Designing a nanobody against a Vibrionaceae glucosyltransferase

The binder covers a patch of helices, strands and loops where hydrophobic and charged side chains lie together, on a UDP-glucose--lipooligosaccharide glucosyltransferase from Vibrionaceae. All structures and outcomes here are computed predictions, untested by experiment.

Target sequence: MTPGELGCFASHYLLWEKCVQIDEPIVVIEDDAQLEPWFDDSFDDLAAFTPYGYLRLFVNGRYRPFTVIDKSQRHKVVHYHRGPGATRAYFITPSAASKFIASAHEWILAVDDYMDQFWNNNVPCRGLMPGVVKNETDFVSSVGKGEKVSKINRLTREIYNFRCALSRKWYLFRHPPSKG

Starting nanobody: EVQLVESGGGLVQPGGSLRLSCAASGFTSKYYQIAWFRQAPGKEREGVSGILTGSSNKYYADSVKGRFTISSDNAKNTVYLQMNSLRPEDTAVYYCARTDFVVVLMLLESAFDYWGKGTLVTVSS

Numbering runs sequentially along each chain, without an antibody scheme. Mutations are always in the binder, and target residues are marked as such. Each variant is compared with the baseline, the best design so far, which changes only when a variant beats it.

1. Q: Does N57S/F101G/V104Y increase binding, decrease it or leave it unchanged? A: Decreased, by prediction. In CDR2, S57 trades packing on target F43 for a hydrogen bond to target D40. In CDR3, G101 gains a backbone bond to target I29 but has no ring to cover target L15, K18 and I26, while Y104 loses valine's hold on target P25, A47 and F91. Lost hydrophobic packing may be the cost.

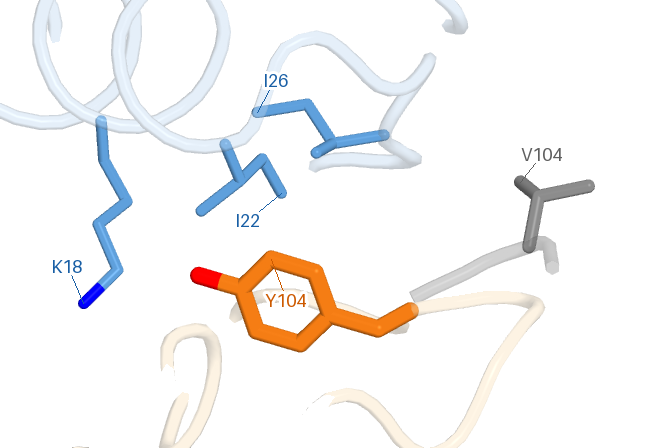
V104Y by target K18, I22 and I26, with the old binder laid onto the new pose (old side chain gray, new orange, target blue). In every panel, a dashed line is a polar contact in that particular model; the text goes by what most predictions agree on, which may be fewer bonds.

2. Q: Should I worry about V104H alone? A: No, it seems to leave predicted binding alone. Histidine gives up the backbone bond to target P25 and rests on target D44 and A47, while binder V102 picks up packing on target V27, perhaps compensating.

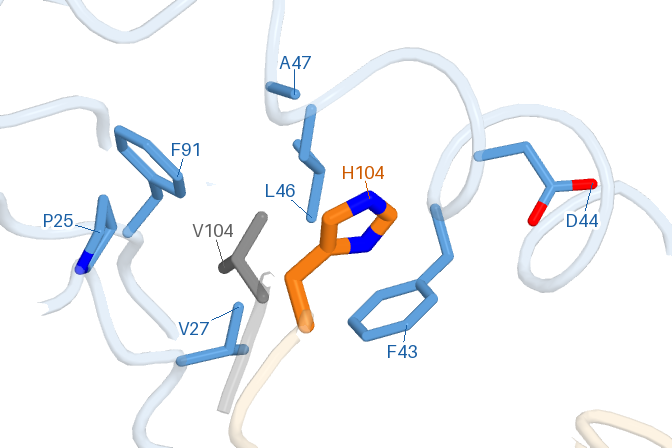
V104H among target P25, F43, D44 and A47.

3. Q: Does binding get better or worse with S29F/G54D/N57S/V104H? A: Much worse, most likely. No reliable bound arrangement emerges, so contacts cannot explain it. Binder S29 and G54 only graze the target in the baseline. Since V104H is tolerated alone, suspicion falls on the other mutations or the combination.

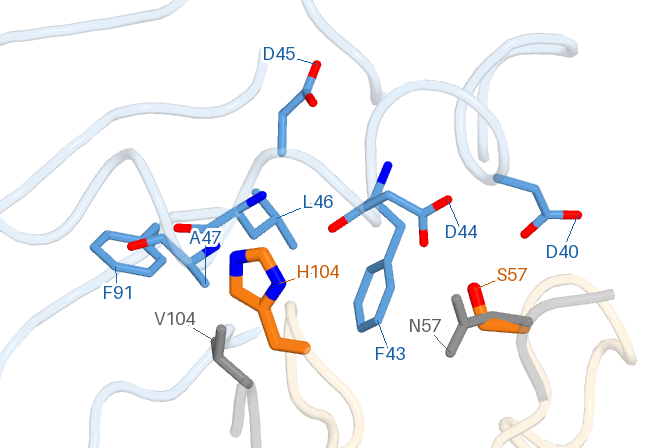
V104H and N57S near target D40, F43 and A47, with the variant laid onto the baseline pose.

4. Q: Would L52R/S110W/A111S/D113H make a stronger or weaker binder? A: Far weaker, as modelled, with no dependable placement. The baseline's L52 packs on target F39, A111 packs on target I22, and D113 forms a salt bridge with target K18. Disturbing these together may be too much.

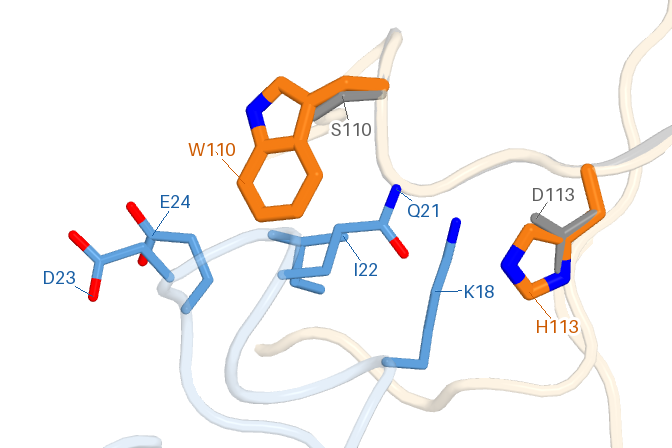
S110W and D113H near target K18, Q21 and I22, with the variant laid onto the baseline pose.

5. Q: Is N57Y/M106E/L108R/S110R beneficial, detrimental or neutral? A: Beneficial, by prediction. Y57 packs on target D40 as well as F43. R108 adds a salt bridge to leucine's packing on target E24, and R110 leaves target K18 to bond with the backbone of target Q21 and lie against I22. These gains plausibly outweigh placing E106 near the like charge of target E24. All four mutations enter the baseline.

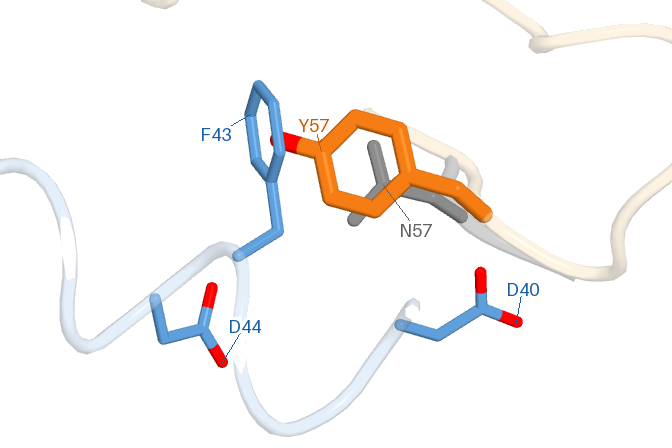
N57Y beside target D40, F43 and D44.

6. Q: How would you classify the effect of L52W/Y57F/L105M on binding? A: A predicted decrease. W52 extends from target F39 to I29 and L35, and M105 keeps the contacts with target P25, F43 and A47 that L105 now makes. F57 lets go of target D40, a possible cause, though the contacts give no clear explanation.

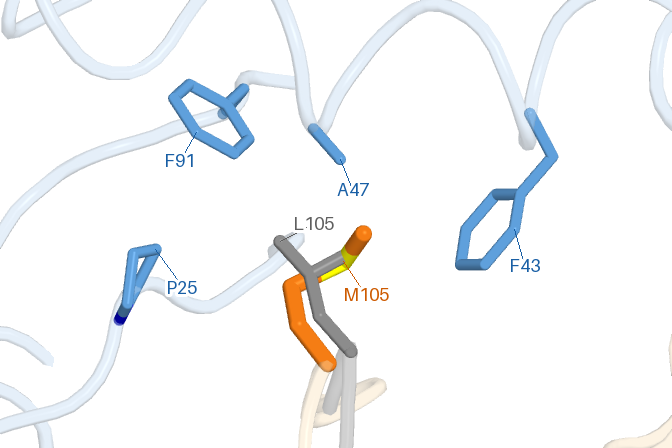
L105M against target P25, F43, A47 and F91.

7. Q: Is T28I/S55F/F101Y/R110F a cause for concern? A: Yes, binding is predicted to worsen sharply. Y101 moves from target L15 to bond with target I29 and D31, and I28 makes no lasting contact. The phenylalanine side chains cannot supply the hydrogen bonds from S55 to target D40 and from R110 to target Q21, which may contribute.

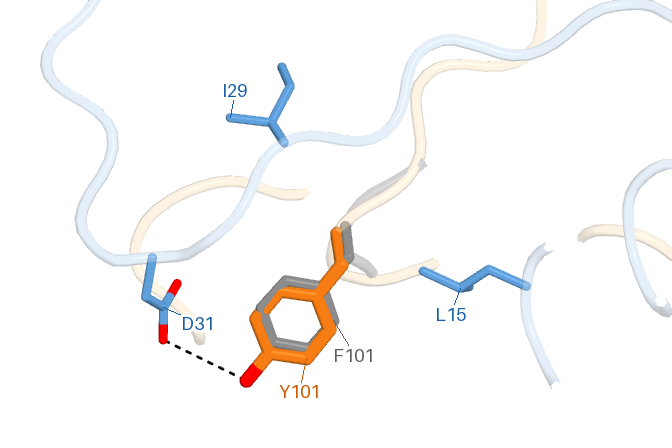
F101Y near target L15, I29 and D31.

8. Q: Can you tell me which way binding goes with S29P/S55D/S56N/Y57F? A: Worse, most likely. D55 and N56 lose the serines' hydrogen bonds to target D40, and F57 stops packing on it, while P29 stays peripheral. An aspartate plausibly makes a poor neighbour for that acidic residue.

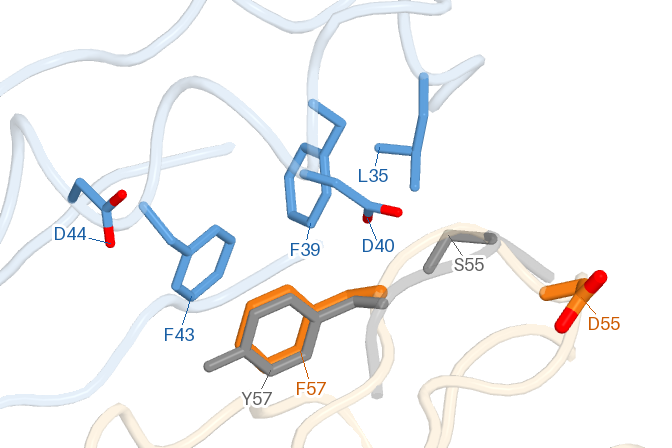
Y57F and S55D near target F39, D40 and F43.

9. Q: If S29A/K30Y/Y31Q were made, would the binder be stronger or weaker? A: Weaker, in the prediction. In CDR1, Y30 loses lysine's hydrogen bond to the backbone of target A33. Q31 still bonds there and engages target D31, but drops the ring's packing on target A33 and L35. A29 remains marginal, and no single cause stands out.

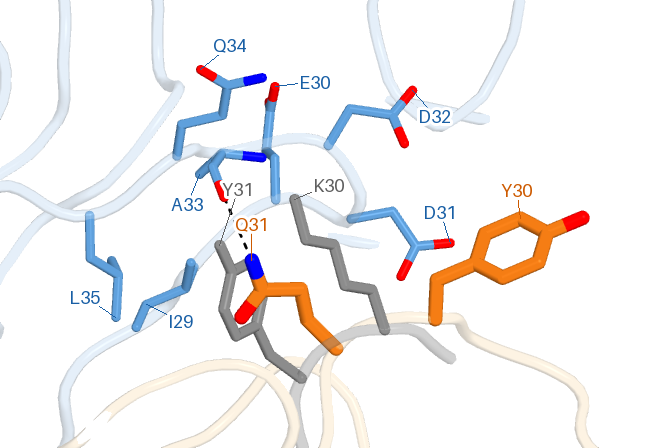
Y31Q and K30Y along target I29, D31, A33 and L35.

10. Q: Which label fits S29T/Y57F/R110S/A111S: beneficial, detrimental or neutral? A: Detrimental, as computed. F57 keeps tyrosine's contacts and T29 changes little. The serines at 110 and 111 give up the bond to target Q21 and only brush target I22, so uncovering that hydrophobic side chain may be the cost.

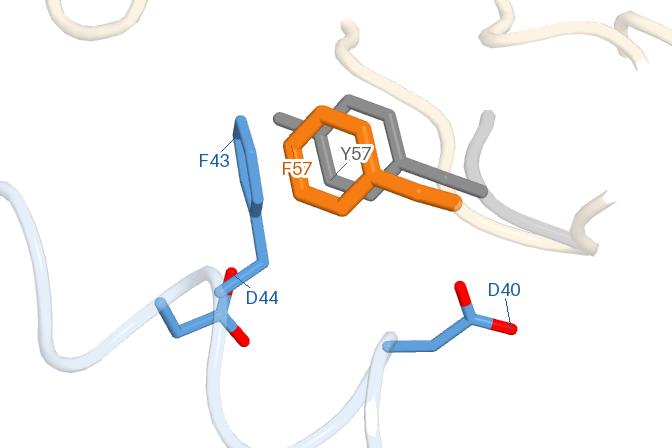
Y57F beside target D40, F43 and D44.

11. Q: Is binding increased, decreased or unchanged by L52I/G54L/R110S? A: Essentially unchanged, by prediction. I52 shifts from target F39 to F43, and L54 merely skims target L35. S110 again loses arginine's contacts, suggesting that they are dispensable here, where binder A111 remains. The baseline stays.

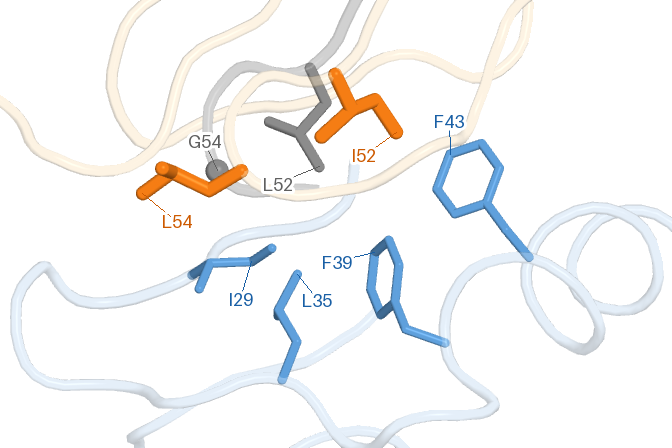
L52I and G54L near target L35, F39 and F43.

12. Q: Should S29F/R108L/R110K/A111M worry me? A: Yes, predicted binding falls steeply, and the binder finds no convincing position. L108 cannot form arginine's salt bridge with target E24, and M111 might crowd target I22. The starting design also has L108, however, so the cause remains uncertain.

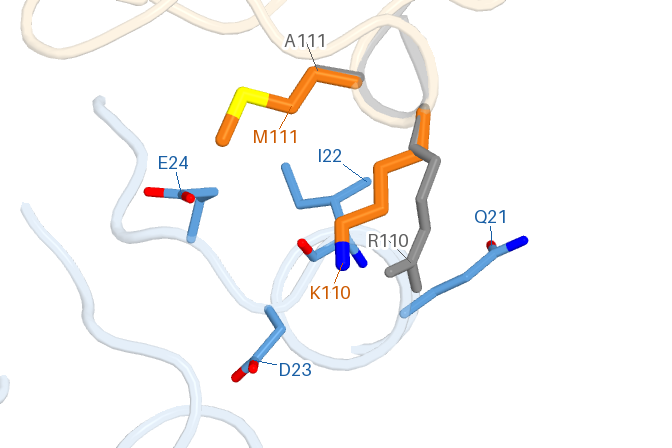
R110K and A111M near target Q21, I22 and E24, with the variant laid onto the baseline pose.

13. Q: Is binding better or worse with L105I/E106K/R108H/D113Q? A: Probably worse. K106 removes the like-charge pairing with target E24, but H108 and Q113 lose the salt bridges to target E24 and K18. I105 keeps target P25 while losing F43 and A47, perhaps because its branching fits less well.

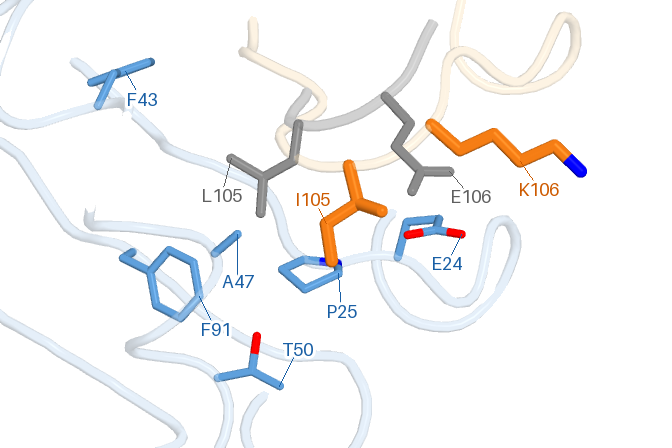
L105I and E106K near target E24, P25, F43 and A47.

14. Q: Would you call Y31K a stronger or weaker binder? A: Stronger, as modelled. Lysine gives up packing on target A33 and L35, keeps target I29 and the bond to A33's backbone, and adds hydrogen bonds with target D31. A flexible, positive side chain may suit this acidic loop. Y31K joins the baseline.

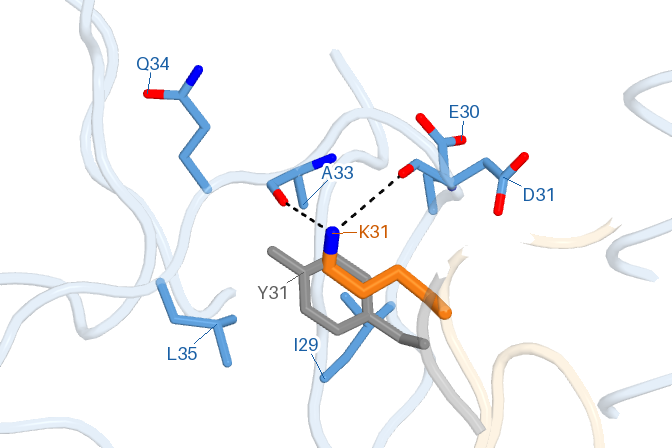
Y31K beside target I29, D31, A33 and L35.

15. Q: What label does T99V/F101V/V104H earn? A: Strongly detrimental, by prediction. V99 lacks the hydroxyl with which threonine bonds to target K18. V101 keeps a backbone bond to target I29 but packs on target L15 instead of D31, and position 104 touches lightly either way. These modest changes do not readily explain so large a drop.

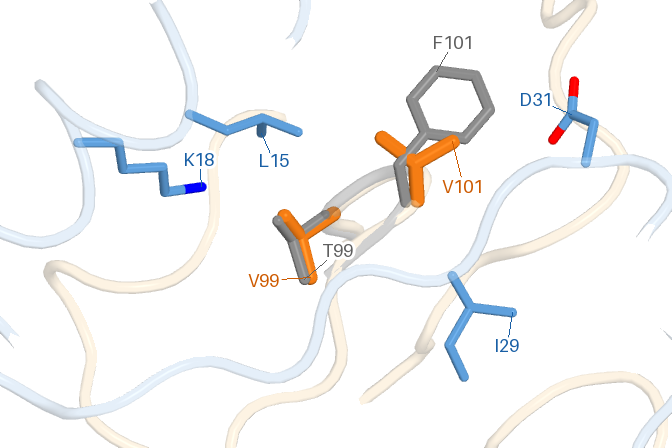
F101V and T99V near target L15, K18, I29 and D31.

16. Q: How would you classify binding after K31Y/L52I/V103I? A: Increased, in the prediction. I103 keeps valine's backbone bond to target V27 and extends its packing from target F43 to V27 and I29. I52 moves onto target F43, Y31 regains target A33 and L35, and binder Y57 now bonds to target D44. Since lysine beats tyrosine at 31 in isolation, the gain may come from the isoleucines filling the hydrophobic surface. All three mutations are carried forward.

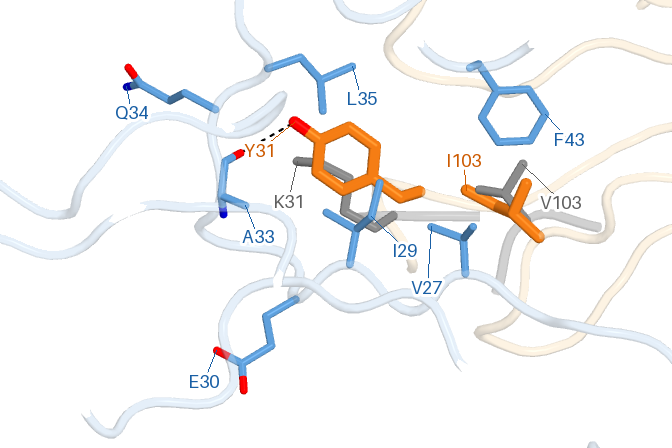
K31Y and V103I near target V27, I29, L35 and F43.

17. Q: Need I worry about S29T/S56G/L105N/D113P? A: Yes, binding is expected to worsen greatly. Polar N105 abandons leucine's seat on target F43, L46, A47 and F91 to bond with target E24. P113 loses the salt bridge to target K18, G56 loses its backbone bond to target D40, and T29 stays peripheral. Both lost packing and lost polar anchors probably contribute.

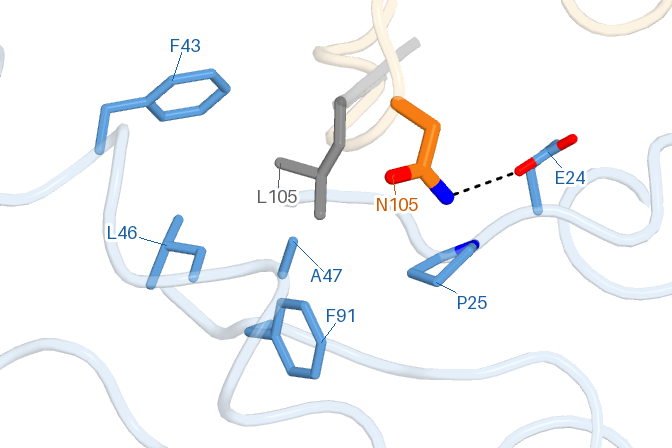
L105N near target E24, F43, L46, A47 and F91.

The best design overall is variant 16, which carries L52I/N57Y/V103I/M106E/L108R/S110R and is predicted to bind far better than the start, with a confidently modelled interface.

Final nanobody: EVQLVESGGGLVQPGGSLRLSCAASGFTSKYYQIAWFRQAPGKEREGVSGIITGSSYKYYADSVKGRFTISSDNAKNTVYLQMNSLRPEDTAVYYCARTDFVIVLELRERAFDYWGKGTLVTVSS

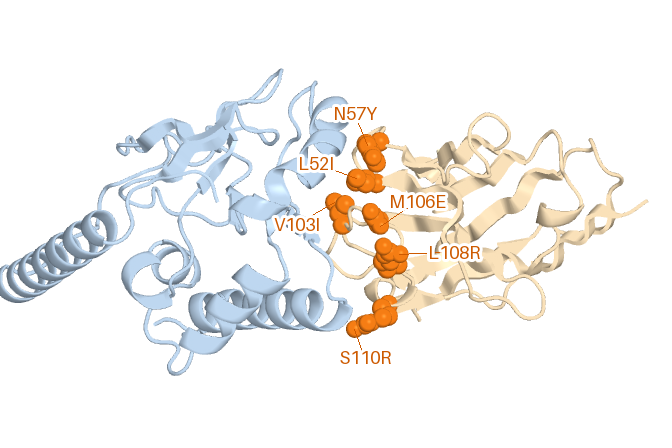
The final complex, with the target pale blue, the binder pale orange and side chains that differ from the start as orange spheres.

The predictions favor a hydrophobic centre: binder I52, I103 and L105 gather around target F43, and the backbone of I103 pairs with target V27. Around it they favor polar partners, with binder S55, S56 and Y57 at target D40, R108 against target E24, and D113 against target K18. Binder K30 and either tyrosine or lysine at 31 hold the target's D31 to A33 loop. Binder A111 covers target I22, helped by R110, which appears more replaceable.

The predictions disfavor an acid at binder position 55, a polar residue at 105, phenylalanine at 29 or 57, and giving up either salt bridge. Each of these appears only alongside other mutations, so the warnings are inferences from combined changes.